A nanobody against an acidic face of a THUMP domain

A surface crowded with aspartates poses a problem of exchange. Its carboxylates are well solvated, and a partner that covers them must repay the lost water with charges or hydrogen bonds while also fitting the nonpolar groups between them. The THUMP domain of a probable tRNA sulfurtransferase from Lacticaseibacillus casei presented such a surface, spread over helices and loops. All structures and binding effects described here were computed, and none was measured.

The target sequence was: DQVMARLSQVFGIQNFSPSIAVEKDMDKVHAVALQLMNETAPKGISYKVNTRRSDHDFALDTNAMNLDLGDYLTDKRPDLVVKMHQPDMILRVEVRREAIYLSTKT

The starting nanobody was: ELQLVESGGGLVQAGGSLTVSCAASGFTISDYYMHWSRQAPGKERELVATIGRRGPTHYADTVKGRFTISRDNAKNTLYLQMNSLKPEDTAMYYCARIDPKDPTKYYWGQGTQVTVSG

Predicted complex (target, then binder):
């Protein structure tokens, strides 16, 4: 949560947010993903979730993770438009052995 | 007591349909990610389908369009409807509970055998 509170302090990063390390707890992953999108995604823009996974013990593969986060974000931000080709924004997700890293790219 | 009991497996002709079930006790299935996996003789266990807590589903490419994962929360039971079965679908089918607070933690059932002949 302290990491989430610090995100707003990086106002000058237009193309990427800093990567935020999150525990492998999907409720915490959802909360951080939502906060990132709330802080970086204007109303009505297009986006996609792009997951890479190096921790193969993690039960959700890249497609399942993309769908899980997309479902959550559609529920919480119904104004956002999922677009697989040339979206306005990408929510980047990296599932590593020590943590899950989240960032946005415009 | 935490239990996952698969049933409904059997012998079916190629092109046929079959539904397997997974009755859960000791926990509420809608609080977890639930999935079906399968293991054919001499092969590694592979993911078949997943259903998330909010209901979104995901399928392996090899079964997409033919298989449907679903659940009945009132019966605390997970289902896999398998249509257009092929001999390569022959496997032991397992349901699993995946802890959203640590998605590296699986709890597996004992499995039900599906054999597709013909």
């Amino acid at each position: 949560d302290q990491v989430m509170a610090r995100l707003s302090q990086v106002f000058g990063i237009q193309n990427f947010s800093p990567s935020i390390a999150v525990e492998k707890d999907m409720d915490k992953v959802h909360a951080v993903a939502l906060q990132l999108m709330n802080e970086t995604a204007p109303k009505g823009i297009s986006y996609k979730v792009n997951t890479r996974r190096s921790d193969h013990d993690f039960a959700l593969d890249t497609n399942a993770m993309n769908l899980d986060l997309g479902d959550y974000l559609t529920d919480k931000r119904p104004d956002l438009v999922v677009k697989m080709h040339q979206p306005d924004m990408i929510l980047r997700v990296e599932v590593r052995r020590e943590a899950i890293y989240l960032s946005t790219k415009t | 007591e935490l239990q996952l009991v698969e049933s409904g497996g059997g012998l079916v002709q190629a092109g046929g349909s079959l539904t397997v079930s997974c009755a859960a006790s000791g926990f509420t299935i809608s609080d977890y990610y639930m999935h079906w996996s399968r293991q054919a003789p001499g092969k590694e266990r592979e993911l078949v389908a997943t259903i998330g807590r909010r209901g979104p589903t995901h399928y392996a490419d090899t079964v997409k369009g033919r298989f449907t994962i679903s659940r009945d929360n009132a019966k605390n039971t997970l289902y896999l409807q398998m249509n257009s079965l092929k001999p390569e679908d022959t496997a032991m089918y397992y349901c699993a509970r995946i802890d959203p607070k640590d998605p590296t933690k699986y709890y597996w059932g004992q499995g039900t055998q599906v054999t597709v002949s013909g």

Numbering ran sequentially along each chain, without an antibody scheme. At the start, the binder's Y33 in CDR1 lay against target M26, L60 and D68. CDR2 faced the helices, while CDR3 mostly followed the loops, with backbone hydrogen bonds from P100 to target M26 and from P103 to target A59. Each variant was made by editing the baseline, the best nanobody so far, and was compared with it.

Changing T to D at position 57, P to T at position 103 and T to R at position 104 left the first variant far behind in the prediction. T57 in CDR2 had only grazed target L67, whereas P103 and T104 in CDR3 had both rested on target F58. The variant could not be placed reliably, so the loss could not be traced to one edit.

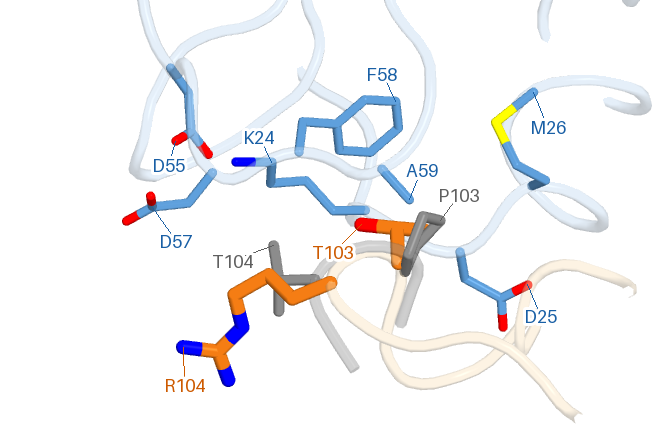
The edits P to T at position 103 and T to R at position 104 are shown near target K24, D57 and F58, with old side chains gray, new ones orange and target residues blue. Dashes in these pictures mark polar contacts in a single prediction; the description keeps to bonds found in a majority of the models.

With K to Y at position 101 alone, the design also came out far behind. This CDR3 lysine had formed salt bridges with target D25 and D27. No dependable pose emerged for the tyrosine variant, but removing a cation from beside these carboxylates was a likely cost.

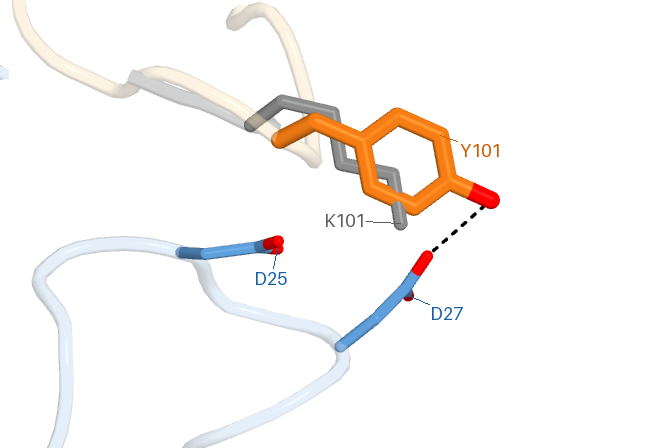
K to Y at position 101 is shown beside target D25 and D27.

An edit of R to K at position 53 fell far behind in the prediction. Both side chains reached from CDR2 to form a salt bridge with target D27, so the contacts did not explain the gap. Arginine's broad guanidinium group may have offered better geometry.

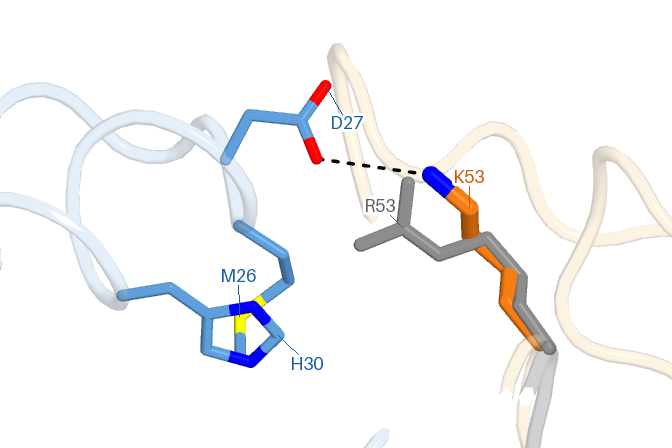
R to K at position 53 is shown with target M26, D27 and H30.

The variant carrying H to W at position 58 finished far behind. The CDR2 histidine had fitted against N63, A64 and L67 on a target helix. The larger indole may have lacked room, although the pose was too uncertain to tell.

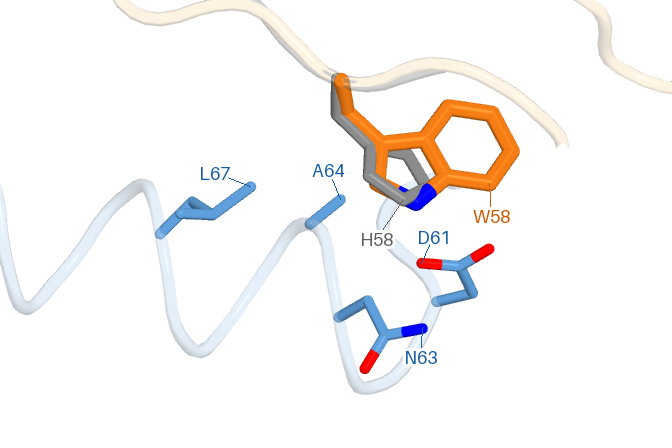
H to W at position 58 is laid onto the baseline pose near target N63, A64 and L67.

Together, R to Y at positions 53 and 54 and T to V at position 104 came out far behind. R53 had paired with target D27, R54 with target D71 and D75, and T104 had touched target D57 and F58. No reliable complex was obtained, plausibly because tyrosines could not replace the positive charges.

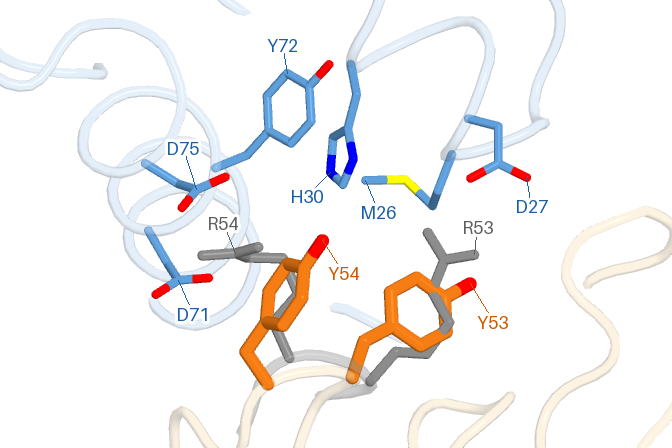
R to Y at positions 53 and 54 is overlaid on the baseline pose beside target D27, D71 and D75.

Changing G to L at position 52 put the design ahead in the prediction. Glycine had made no lasting contact, while leucine reached from CDR2 to target L67 and D68, probably filling vacant space against the helix. Binder P56 also gained contact with target L67, although H58 lost its packing against target A64, as did K101 against target D25. This variant became the baseline.

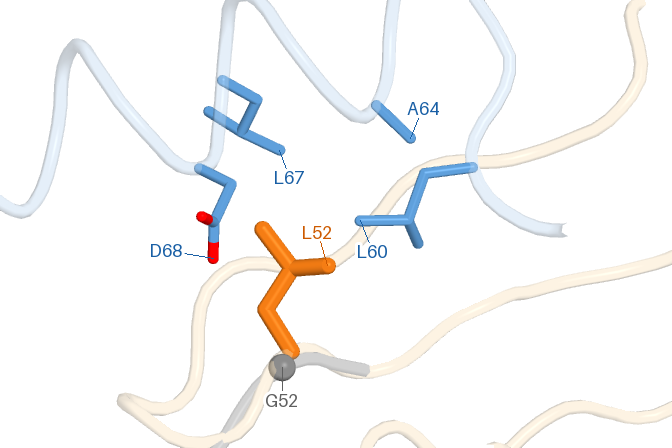
G to L at position 52 is shown with target L67 and D68.

Pairing L to G at position 52 with K to Y at position 105 sent the design far behind. Position 105 in CDR3 held no steady contact in either form. The reversal removed leucine's packing against target L67 and D68, which, given the preceding variant, probably explained at least part of the loss.

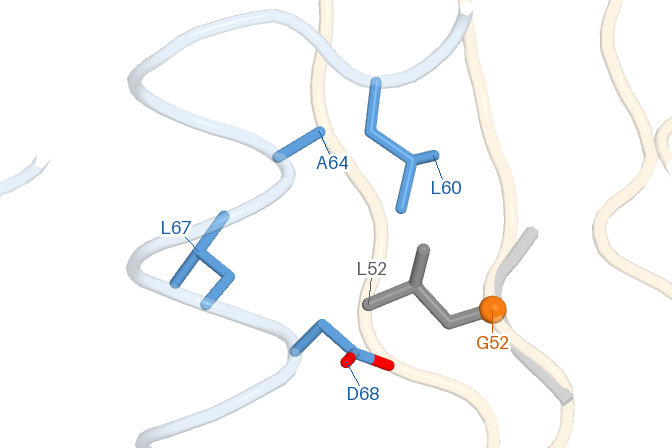
L to G at position 52 is shown with target L67 and D68.

The prediction placed L to F at position 52, R to Y at position 54 and P to Y at position 100 jointly far behind. Aromatic rings replaced the leucine on the helix, the arginine paired with target D71 and D75, and the proline whose backbone bonded to target M26. Without a trustworthy pose, their effects remained unresolved.

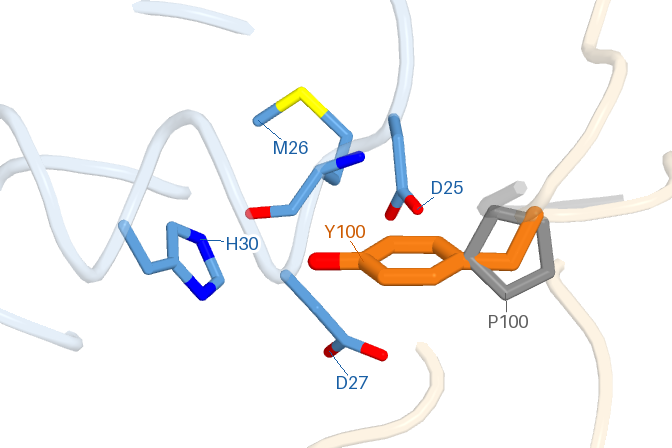
P to Y at position 100 is shown near target D25, M26 and D27.

A variant combining R to L at position 53, R to K at position 54 and T to V at position 104 came out far behind. L53 lost hold of target D27, K54 merely brushed target D71, and K101 lost its salt bridge to target D25. Since V104 retained threonine's contacts, the missing ion pairs seemed the likelier cause.

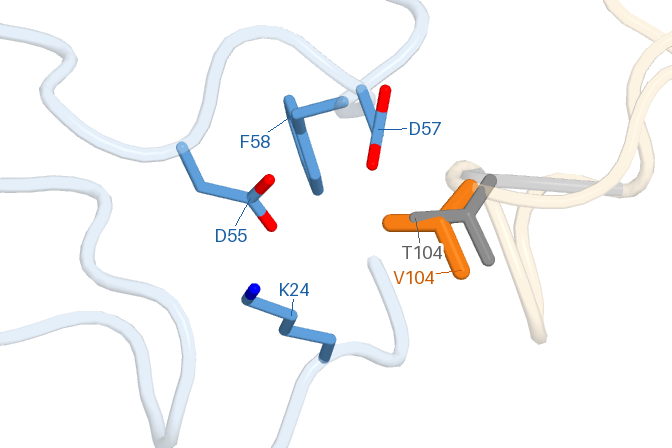
T to V at position 104 is shown beside target D57 and F58.

With D to W at position 102 and T to W at position 104, the design trailed far behind. W102 gained a backbone hydrogen bond to target K24, which the aspartate had scarcely reached, and W104 added packing against that lysine. K101, however, lost its salt bridge to target D27. The added contact apparently could not offset the disturbance to CDR3.

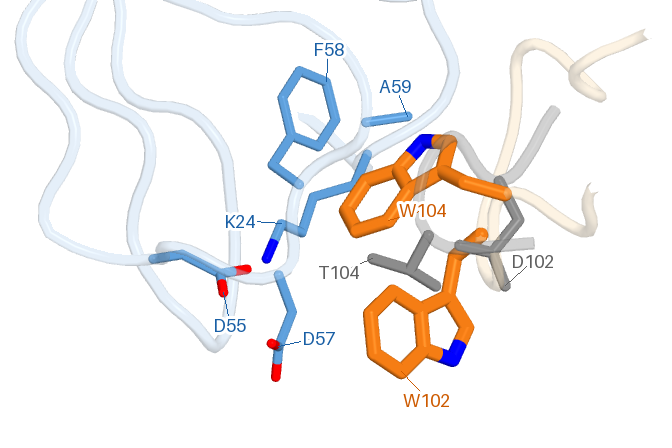
D to W at position 102 and T to W at position 104 are shown near target K24, D57 and F58.

The edits P to S at position 56 and T to N at position 104 came out ahead in the prediction. Where proline had leaned on target L67 and D71, serine hydrogen-bonded to D71. Asparagine kept threonine's contact with target F58 and added hydrogen bonds to target D55 and the backbone of D57. Meanwhile, R54 lost its salt bridge to target D71 and settled against target Y72, near the like charge of K76. Small hydrogen-bond donors plausibly suited these acidic patches, and both edits entered the baseline.

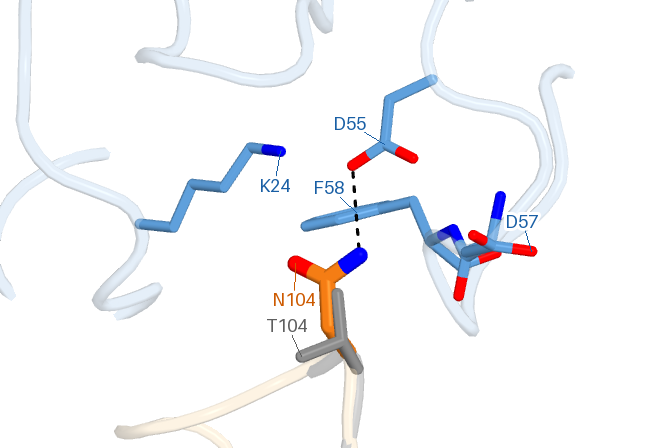
T to N at position 104 is shown with target D55, D57 and F58.

Combining L to I at position 52, S to Y at position 56 and I to R at position 98 left the design far behind. The replaced residues had engaged target L67 and D68, D71, and A59, respectively. Altered branching or added bulk may have spoiled the fit, but the new contacts could not be established.

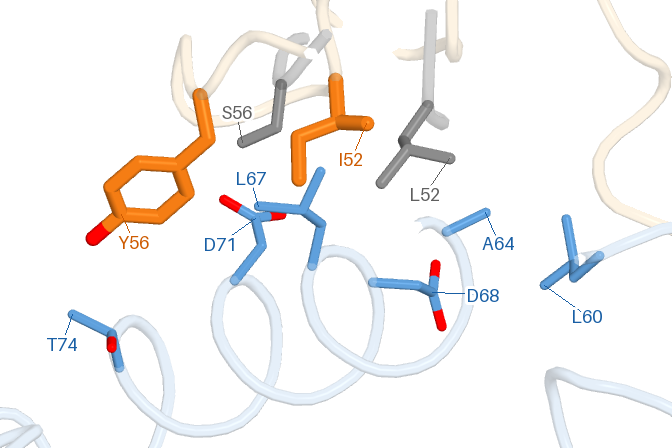
L to I at position 52 and S to Y at position 56 are shown near target L67, D68 and D71.

After R to H at position 54 and N to L at position 104, the design came out behind. Histidine still touched target D71 but lost the contact with Y72 and the salt bridge to D75. Leucine lay against target D57 and F58 without asparagine's hydrogen bonds. Packing alone seemed a poor substitute for polar pairing, though neither edit was isolated.

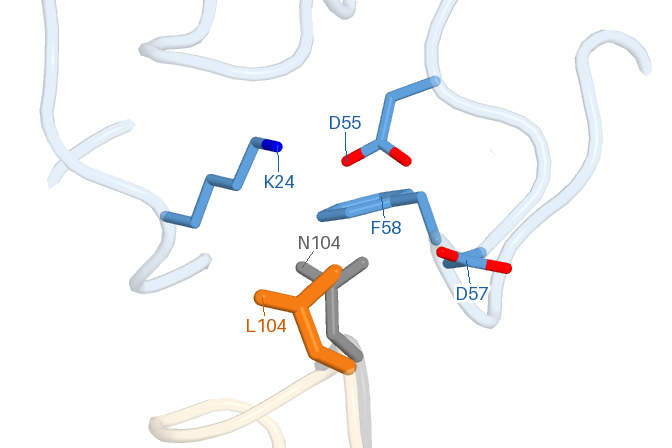
N to L at position 104 is shown with target D55, D57 and F58.

The set of L to D at position 52, K to N at position 101 and D to F at position 102 landed far behind. It put a carboxylate where leucine had met target D68, removed the cation beside target D25 and D27, and enlarged a marginal residue near target K24. Poorer charge matching was a reasonable inference, but there was no reliable pose to support it.

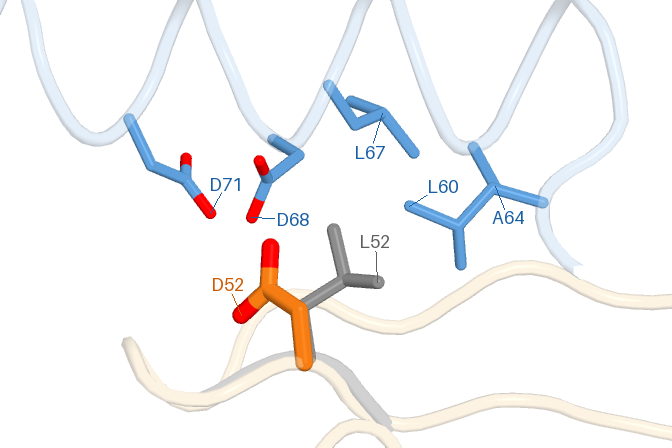
L to D at position 52 is laid onto the baseline pose near target L67, D68 and D71.

Changing H to N at position 58, I to V at position 98 and D to N at position 102 moved the design ahead in the prediction. Histidine had simply rested on target N63, whereas N58 hydrogen-bonded to target D61 and N63 and also touched A64. V98 stayed against target A59, whose backbone gained a hydrogen bond from binder H35. N102 remained peripheral, though losing a negative charge may have eased repulsion. All three edits were carried forward, their separate contributions unknown.

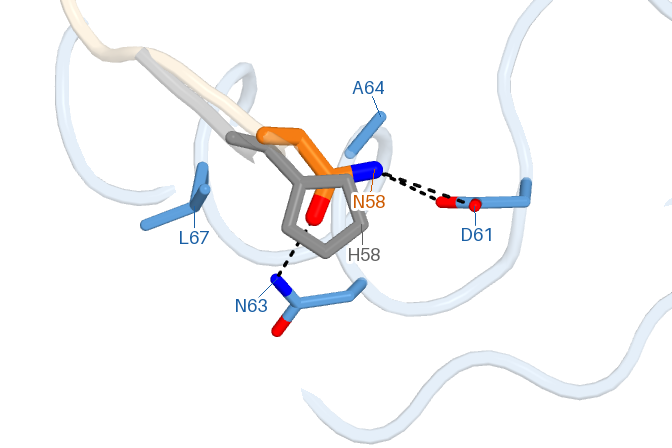
H to N at position 58 is shown with target D61, N63 and A64.

A variant with L to G at position 52, N to Y at position 58 and N to T at position 104 fell far behind. Y58 reached target L67 and D68, which position 52 had vacated, and hydrogen-bonded to D68, while R54 regained its salt bridge to target D71. These gains apparently did not repay the loss of the leucine and of the asparagines' bonds to target D55, D61 and N63.

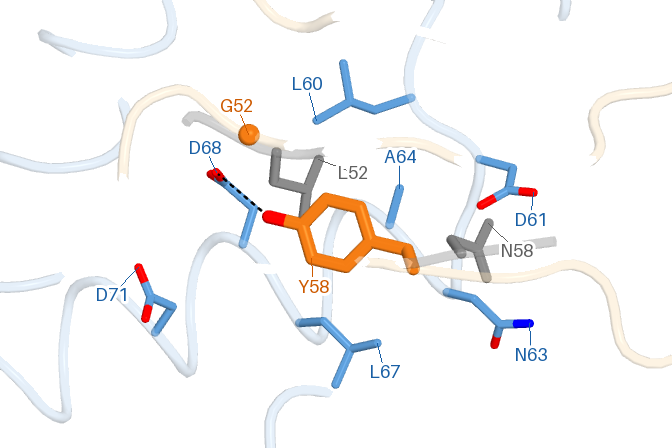
N to Y at position 58 and L to G at position 52 are shown near target A64, L67 and D68.

Editing Y to A at position 33, T to I at position 50 and K to D at position 101 put the design far behind. T50 had hardly met target L60, but Y33 had supplied both nonpolar packing and a hydrogen bond to target D68, and K101 had paired with target D27. The pose was uncertain, and either the lost ring or the reversed charge could have mattered.

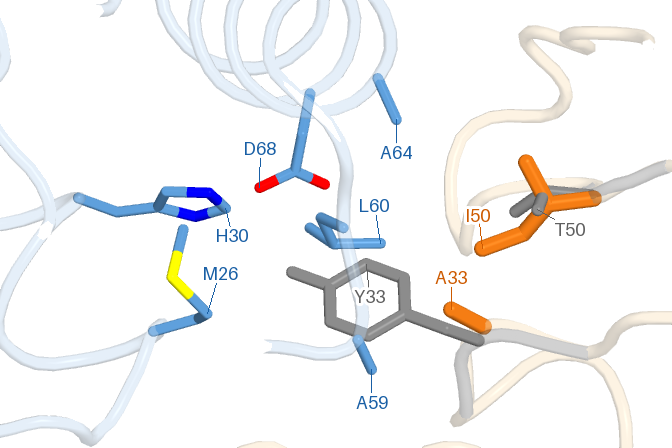
Y to A at position 33 and T to I at position 50 are overlaid on the baseline pose near target M26, L60 and D68.

With L to N at position 52, N to H at position 58 and N to T at position 104, the variant came out behind. N52 exchanged leucine's packing for hydrogen bonds to target D68 and D71. H58 and T104 kept contact but lacked the asparagines' hydrogen bonds, and H35 lost its bond to target A59. The new polar contacts seemed insufficient compensation.

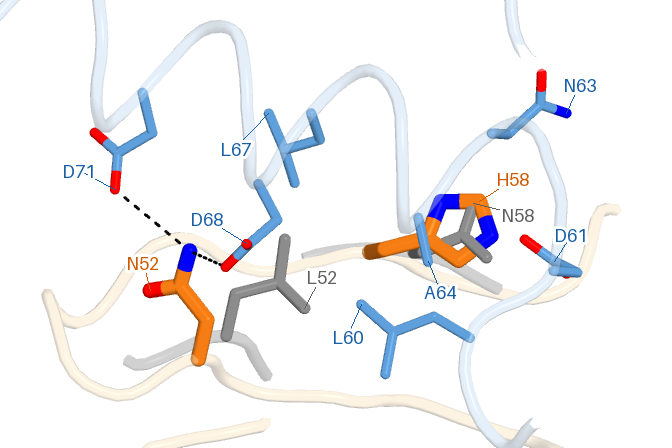
N to H at position 58 and L to N at position 52 are shown with target N63, D68 and D71.

The pair R to W at position 54 and N to Y at position 58 came out far behind in the prediction. Tryptophan spread over target H30, D71 and Y72 but forfeited the salt bridge to D75. Tyrosine kept a hydrogen bond to target N63 but not to D61, and Y106 replaced H35 in bonding to target A59. The aromatic surface was probably worth less than the carboxylate pairings it displaced.

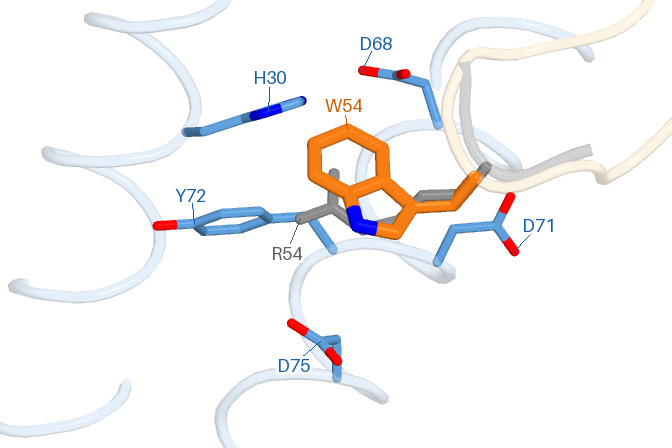
R to W at position 54 is shown with target H30, D71, Y72 and D75.

The best design overall carried L52, S56, N58, V98, N102 and N104. It came out far ahead of the start in the prediction, with a confidently modelled interface.

Its sequence was: ELQLVESGGGLVQAGGSLTVSCAASGFTISDYYMHWSRQAPGKERELVATILRRGSTNYADTVKGRFTISRDNAKNTLYLQMNSLKPEDTAMYYCARVDPKNPNKYYWGQGTQVTVSG

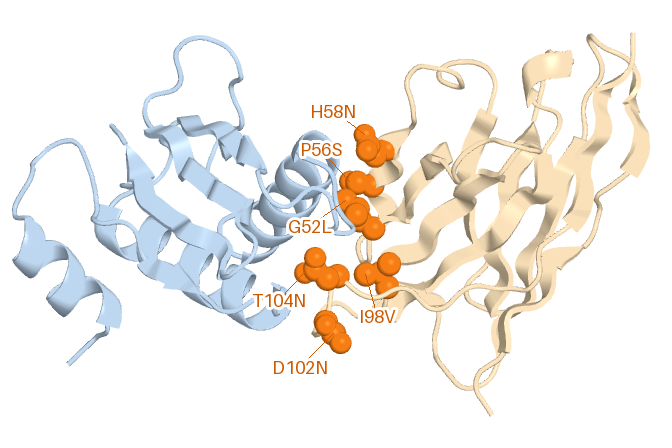
The whole final complex is shown with the target pale blue, the binder pale orange and the side chains that differ from the start as orange spheres.

The predictions favored a binder that met the target's aspartates with well-placed cations: R53 and K101 at target D27, and R54 at target D75. Charge alone was not enough at position 53, where lysine could not stand in for arginine. They also favored leucine at position 52 against target L67 and D68, the only gain traced to a single edit. In combination with other edits, they favored compact neutral donors, with S56, N58 and N104 facing target D71, D61 and D55, respectively. Every improved design retained Y33 against target M26 and L60, along with the backbone bonds of P100 and P103. The changes to avoid, by these predictions, were removing the interfacial cations, adding acidic residues and introducing large aromatic side chains into CDR2 or CDR3, all of which appeared only in variants that came out behind.